Client: The target is a bacterial nucleotidyltransferase domain-containing protein: MTAPVKQIDIKPEELQAVRKILEKHVPEFDVCAFGSRVQWKASRTSDLDLVVMTDKPLSLLQLIDLKEDFSNSDLSFKVDLVDWGATSENFKKIIEKQAVLIHKGNSK

The starting nanobody, numbered sequentially along its chain, is: QVQLQESGGGLVQAGGSLTLSCAVSGLTLSNYNMGWFRQAPGKEREFVAAIASIAGRKYYTDSVKGRFTISRDNAKNTVFLQMNSLKPEDTAVYYCAAGDNYYLGGVYRPEEYNYWGQGTQVTVSS

A model of the two together, with the target as the first chain:
Amino acid sequence: MTAPVKQIDIKPEELQAVRKILEKHVPEFDVCAFGSRVQWKASRTSDLDLVVMTDKPLSLLQLIDLKEDFSNSDLSFKVDLVDWGATSENFKKIIEKQAVLIHKGNSK
Amino acid sequence: QVQLQESGGGLVQAGGSLTLSCAVSGLTLSNYNMGWFRQAPGKEREFVAAIASIAGRKYYTDSVKGRFTISRDNAKNTVFLQMNSLKPEDTAVYYCAAGDNYYLGGVYRPEEYNYWGQGTQVTVSS
């Protein structure tokens, strides 16, 4: 189940735009939101923090293409991407306490 | 509609092994957090292990890490808990549970689970 828009401090149309970019570039991966927009401590221009739930780190090309589409989008905020497979154990613990699913991957 | 039924409990000597099964009907396993909880007499129900809906990530309470393994068979709609190197303190009623939430941290909390089995007794003798 993905989080309803009211659980994330983001407009519905912005969430749909985010999901569309995720489906294009990382359709196989679950993606969670965390950070200030999940904790309702965000301003209008606060970053949206996302984590791609990988076993192994994404390829450099895949990550670059994903970041470029977010950068070229009409979103009013920056999207910060975290790769779970490349993340320290201490940071994983922080993410786990607050992360909510926003995009469900196509699993096999 | 949704039913969870545990099996495989019993009496076993310390150091022994058991495999618990949870047969599930009325839901698709990969869409749910599937968890194992246990309750010893006079104690609160405690988290043992889970397979999260998010990325199929597996979680274990510290006291069972390296000894217990959670798995699932989507074709049989069944969740398993392989319990090795059993200790007397593992004695409890073991419950299978399913929860449909979007929080990664929700796997640990019994209140985030909507469906529960009846439980199966595991008794580990010294």

Consultant: All structures and binding outcomes here are computed predictions, not assay measurements.

Client: What does p.Ser30Phe do in the binder's CDR1?

Consultant: It is predicted to weaken binding greatly. Ser30 only grazes target Lys104, and the mutant cannot be placed reliably on the target. Losing so light a contact does not explain the drop.

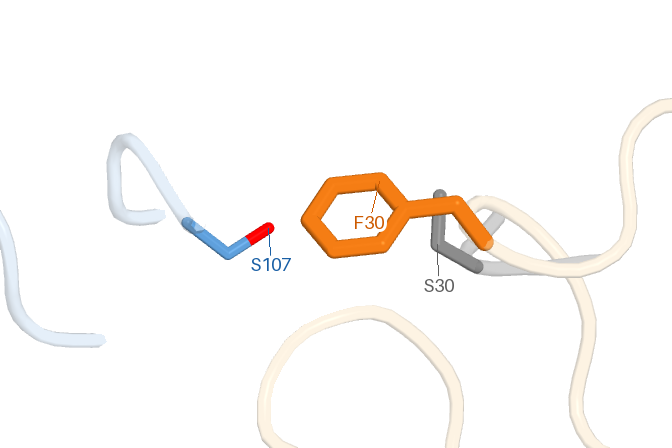
The p.Ser30Phe mutant is overlaid on the earlier pose near target Ser107, with the old side chain gray, the new one orange and target residues blue. The close-ups each come from a single predicted structure, whose polar contacts are dashed; the text follows the consensus of the predictions, so the two can differ.

Client: And p.Ala55Phe, in CDR2?

Consultant: Predicted binding is much weaker. Ala55 rests against target Met53 and hydrogen-bonds through its backbone to target Asp30. The mutant has no dependable pose, perhaps because a ring needs more room than this spot offers.

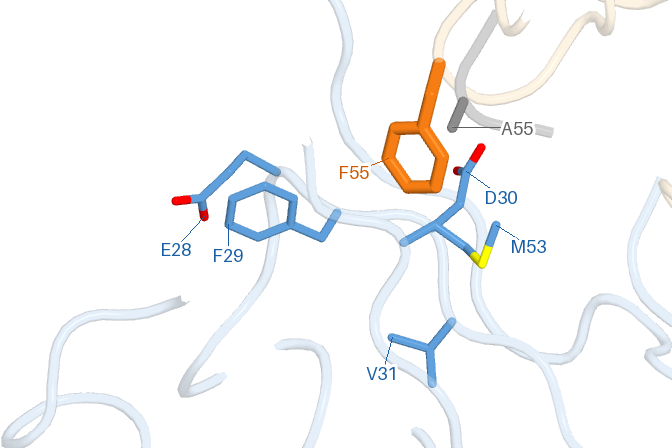
The p.Ala55Phe mutant is overlaid on the earlier pose beside target Asp30 and Met53.

Client: What about p.Ile54Asn + p.Gly105Arg?

Consultant: This mutant is predicted to bind far worse, and its placement is uncertain. Originally, Ile54 in CDR2 sits against target Cys32, Met53 and Leu101, while Gly105 in CDR3 makes a backbone hydrogen bond with target Glu96. Polar asparagine probably suits that hydrophobic patch poorly, but either edit could be responsible.

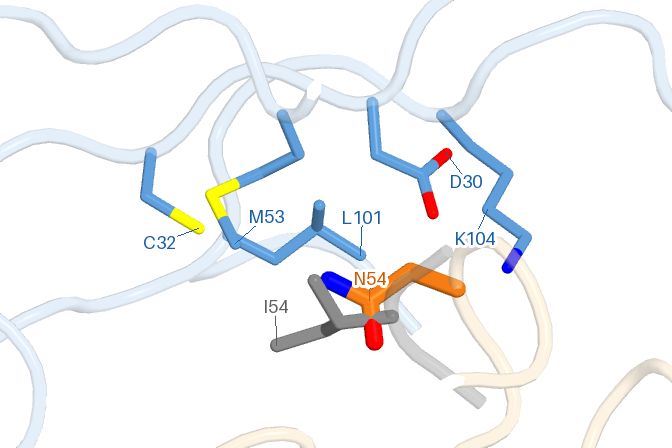
The p.Ile54Asn edit is overlaid on the earlier pose among target Cys32, Met53 and Leu101.

Client: How does p.Tyr102Met fare in CDR3?

Consultant: The modelled interaction gets weaker, with no trustworthy pose. Tyr102 lies across target Thr2, Ala3, Pro4, Gln7 and Val100, hydrogen-bonds to Gln7 and pairs backbones with Leu101. Flexible methionine likely cannot replace that broad ring and its hydroxyl.

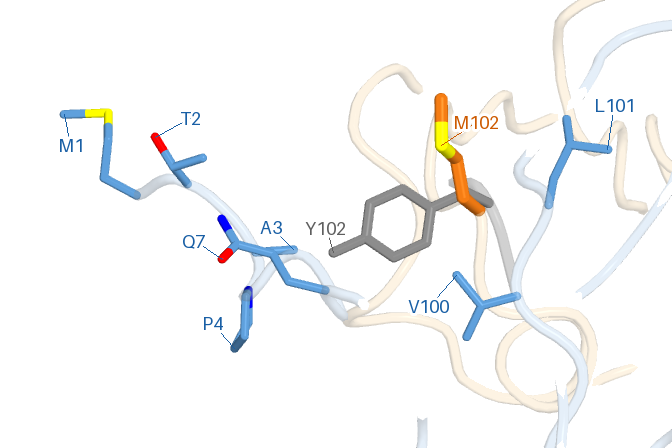
The p.Tyr102Met edit is shown with target Met1 to Pro4, Gln7, Val100 and Leu101.

Client: And next door, p.Tyr103Arg?

Consultant: It is predicted to strengthen binding greatly, making this the best design so far. Arginine keeps the hydrogen bond to target Gln7 but gives up tyrosine's contact with Val100. Meanwhile, binder Tyr102 reaches target Met1, and binder Leu104 reaches target Met53 and Trp84. The flexible side chain may let CDR3 settle more closely.

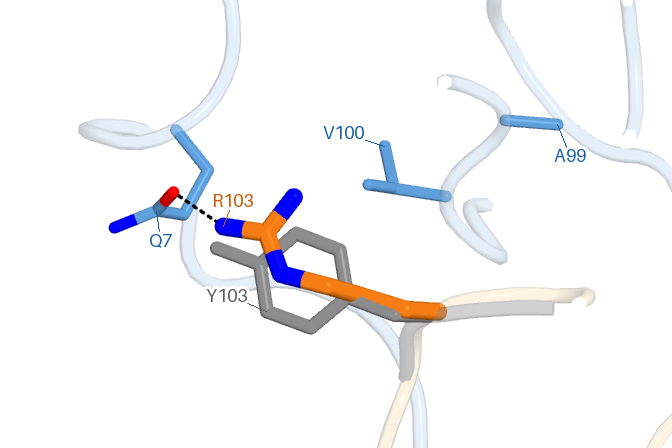
The p.Tyr103Arg edit is shown with target Gln7, Ala99 and Val100.

Client: With Arg103 in place, what does p.Arg57Leu + p.Gly105Met do?

Consultant: Predicted binding is stronger, so both edits are carried forward. In CDR2, Leu57 keeps arginine's contact with target Trp84 but loses its salt bridge to Glu96. Gly105 now only skims Glu96, whereas methionine lies along target Glu96 and Lys97. That added packing may outweigh losing the salt bridge and binder Leu104's contacts with Met53 and Trp84, though neither edit is isolated.

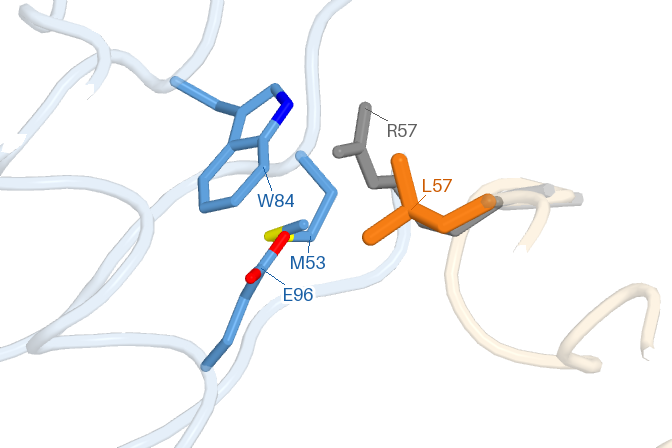
The p.Arg57Leu edit is shown with target Met53, Trp84 and Glu96.

Client: What happens with p.Ser30Thr + p.Met105Phe?

Consultant: The pair is predicted to bind worse. Thr30 preserves the backbone hydrogen bond that Ser30 now makes to target Lys104. Phe105 still touches target Lys97 but trades packing against Glu96 for a backbone hydrogen bond, and binder Leu104 loses its backbone bond with target Ala99. I suspect the rigid ring shifts CDR3, though threonine may contribute.

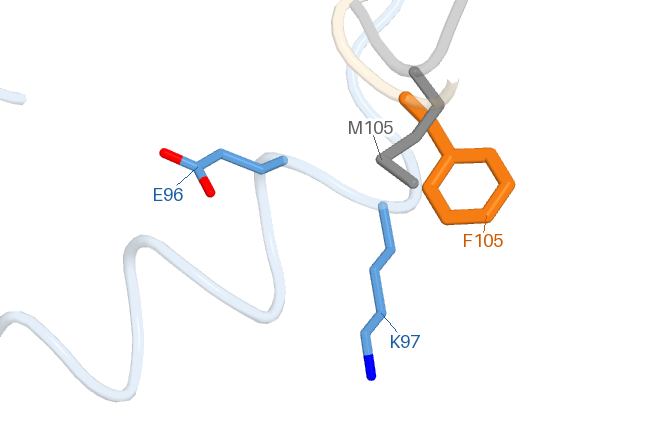
The p.Met105Phe edit is shown with target Glu96 and Lys97.

Client: How about p.Asn31Ile, in CDR1?

Consultant: Predicted binding is essentially unchanged, so Asn31 stays. Asparagine brushes target Lys104, isoleucine brushes both Lys104 and Met1, and binder Tyr102 loses touch with Met1. Position 31 seems too peripheral for hydrophobicity to help.

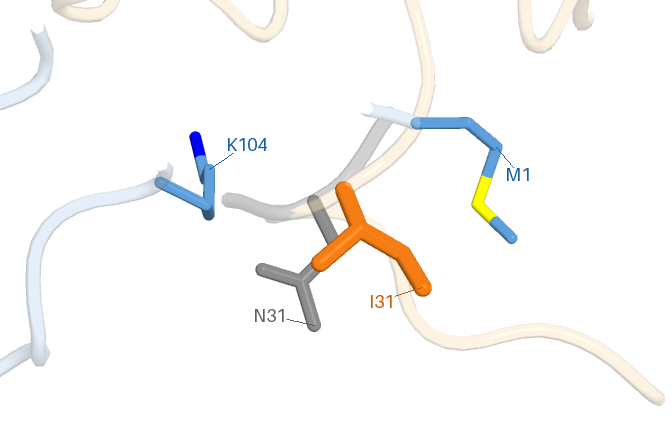
The p.Asn31Ile edit is shown with target Met1 and Lys104.

Client: And p.Leu57Tyr + p.Tyr102Phe?

Consultant: The modelled interaction gets much weaker, and no reliable pose emerges. Tyrosine might crowd target Trp84, where Leu57 rests. Phe102 keeps a ring for the target's N-terminal residues but lacks the hydroxyl. However, Tyr102 makes no hydrogen bond to Gln7 in the best design so far, so the cause is unclear.

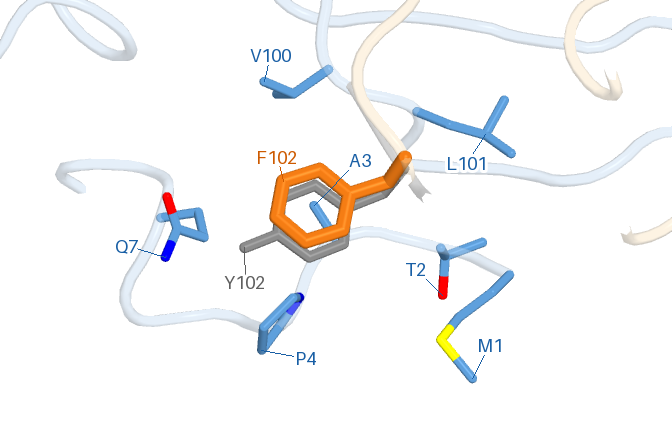
The p.Tyr102Phe edit is shown with target Met1 to Pro4, Gln7, Val100 and Leu101.

Client: What does p.Ser30Phe + p.Asn31Arg give?

Consultant: It is predicted to bind about as well, and neither edit is kept. Phe30 retains the backbone bond to target Lys104 and adds packing against Lys104 and Ser107, while Arg31 only grazes Met1 and Lys104. A ring evidently fits here, so the earlier p.Ser30Phe result probably depends on the surrounding sequence.

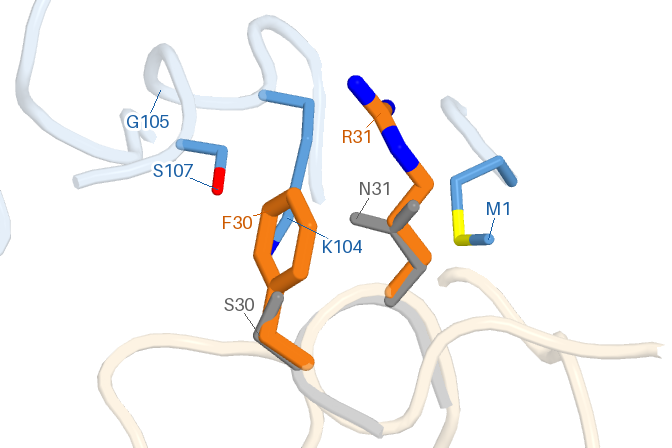
The p.Ser30Phe + p.Asn31Arg edits are shown with target Met1, Lys104, Gly105 and Ser107.

Client: And p.Ser30Met?

Consultant: The modelled interaction holds steady, and serine stays. Methionine makes the same backbone bond to target Lys104, which needs no particular side chain, and adds nothing else.

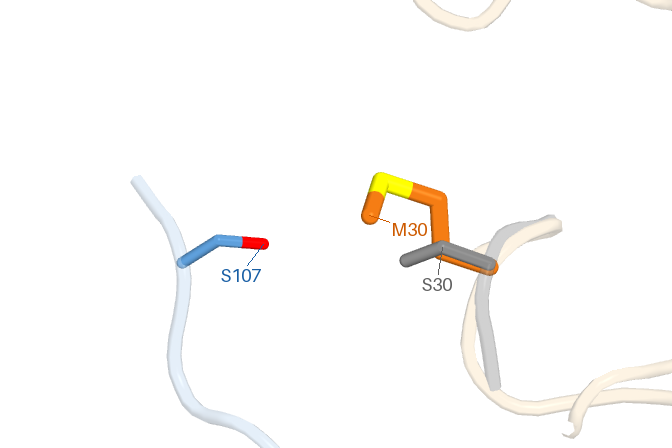
The p.Ser30Met edit is shown near target Ser107.

Client: What about p.Ser30Tyr + p.Asn101Ser?

Consultant: This is predicted to strengthen binding, and becomes the best design so far. Tyr30 keeps the backbone bond, lies against target Lys104, Asn106 and Ser107, and hydrogen-bonds to the backbone of target Gly105. In CDR3, residue 101 only skims target Met1 either way. A ring with a hydroxyl plausibly suits this polar tail, although the two edits are not separated.

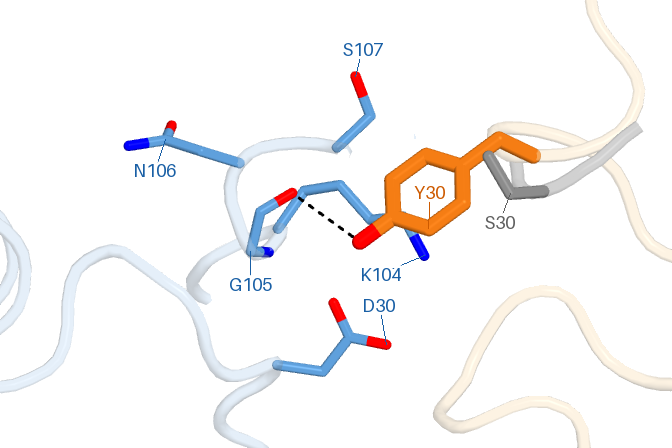
The p.Ser30Tyr edit is shown with target Asp30 and Lys104 to Ser107.

Client: How does p.Asn31Tyr compare?

Consultant: Predicted binding is about the same, so it is not adopted. Tyrosine turns asparagine's glancing contacts with target Met1 and Lys104 into closer packing. These residues lie near the chain ends and may be too mobile to reward it.

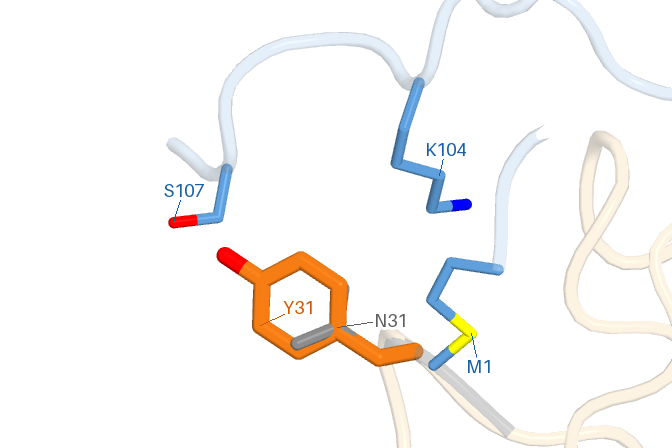
The p.Asn31Tyr edit is shown with target Met1, Lys104 and Ser107.

Client: And p.Ser53Ala + p.Tyr102Lys?

Consultant: Together they are predicted to weaken binding. In CDR2, Ala53 keeps the backbone bond to target Lys104 but loses serine's side-chain bond. Lys102 touches target Gln7 and Leu101 and keeps the backbone pairing, but gives up Met1 through Pro4, Val100 and the hydrogen bond Tyr102 again makes to Gln7. Binder Asp100 also loses Met1, and Arg103 its bond to Gln7. Either edit could contribute.

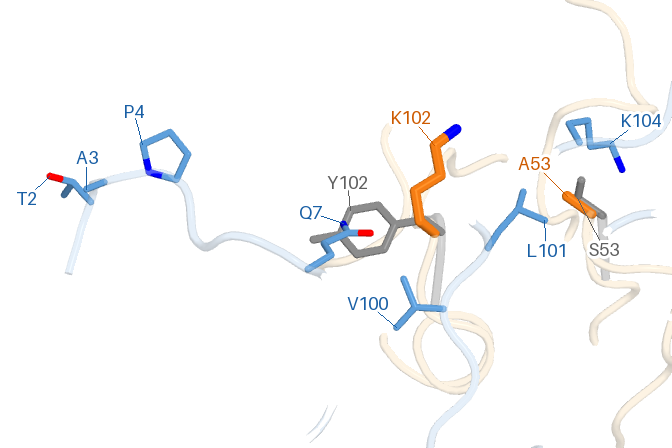
The p.Ser53Ala + p.Tyr102Lys edits are shown with target Thr2 to Pro4, Gln7, Val100, Leu101 and Lys104.

Client: What does p.Tyr30Ser + p.Tyr102Asp do?

Consultant: The mutant is predicted to bind worse. Ser30 retains only the backbone bond to target Lys104. Short, charged Asp102 holds only target Leu101, leaving the N-terminal residues, Gln7 and Val100. Binder Arg103 gains packing against Gln7, apparently too little to offset two missing rings.

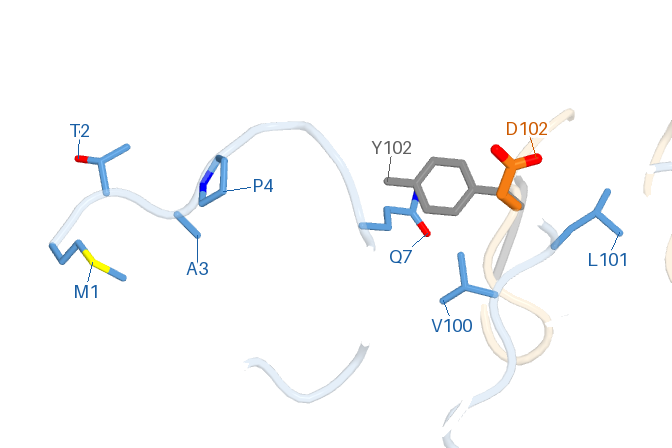
The p.Tyr102Asp edit is shown with target Met1 to Pro4, Gln7, Val100 and Leu101.

Client: And p.Ser53Asn + p.Ile54Leu?

Consultant: Predicted binding is weaker. Asn53 keeps both hydrogen bonds to target Lys104, while Leu54 still meets Cys32 and Met53 but misses Leu101. That suggests isoleucine's branching matters, though asparagine cannot be excluded as the cause.

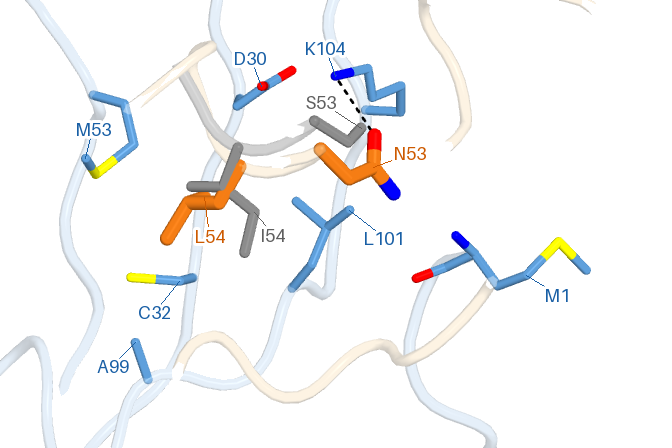
The p.Ser53Asn + p.Ile54Leu edits are shown with target residues including Cys32, Met53, Leu101 and Lys104.

Client: Which design is best overall?

Consultant: The one carrying p.Ser30Tyr + p.Arg57Leu + p.Asn101Ser + p.Tyr103Arg + p.Gly105Met. It is predicted to bind far better than the start, with a confidently modelled interface.

Its sequence is: QVQLQESGGGLVQAGGSLTLSCAVSGLTLYNYNMGWFRQAPGKEREFVAAIASIAGLKYYTDSVKGRFTISRDNAKNTVFLQMNSLKPEDTAVYYCAAGDSYRLMGVYRPEEYNYWGQGTQVTVSS

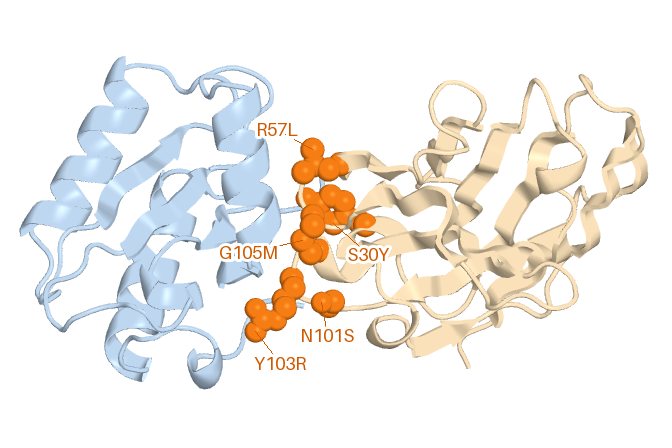
The whole final complex is shown with the target pale blue, the binder pale orange and side chains that differ from the start as orange spheres.

Client: So what does this target want from a binder?

Consultant: In CDR3, the predictions favor Tyr102 spread over the target's N-terminus and Val100, with Arg103 hydrogen-bonding to target Gln7 and flexible Met105 along Glu96 and Lys97. Binder residues 102 and 104 pair backbones with target Leu101 and Ala99.

In CDR2, they favor branched, hydrophobic Ile54 on target Cys32, Met53 and Leu101, small Ala55 beside it, and Leu57 against Trp84. Ser53 hydrogen-bonds to target Lys104, and unedited Tyr59 to Glu96. In CDR1, they favor Tyr30 against the target's C-terminal tail, while position 31 tolerates varied side chains without gain.

They argue against a bulky ring at binder position 55 and against replacing Tyr102. Less certainly, since those edits come in pairs, they also disfavor replacing Ile54 or putting a ring at 57 or 105.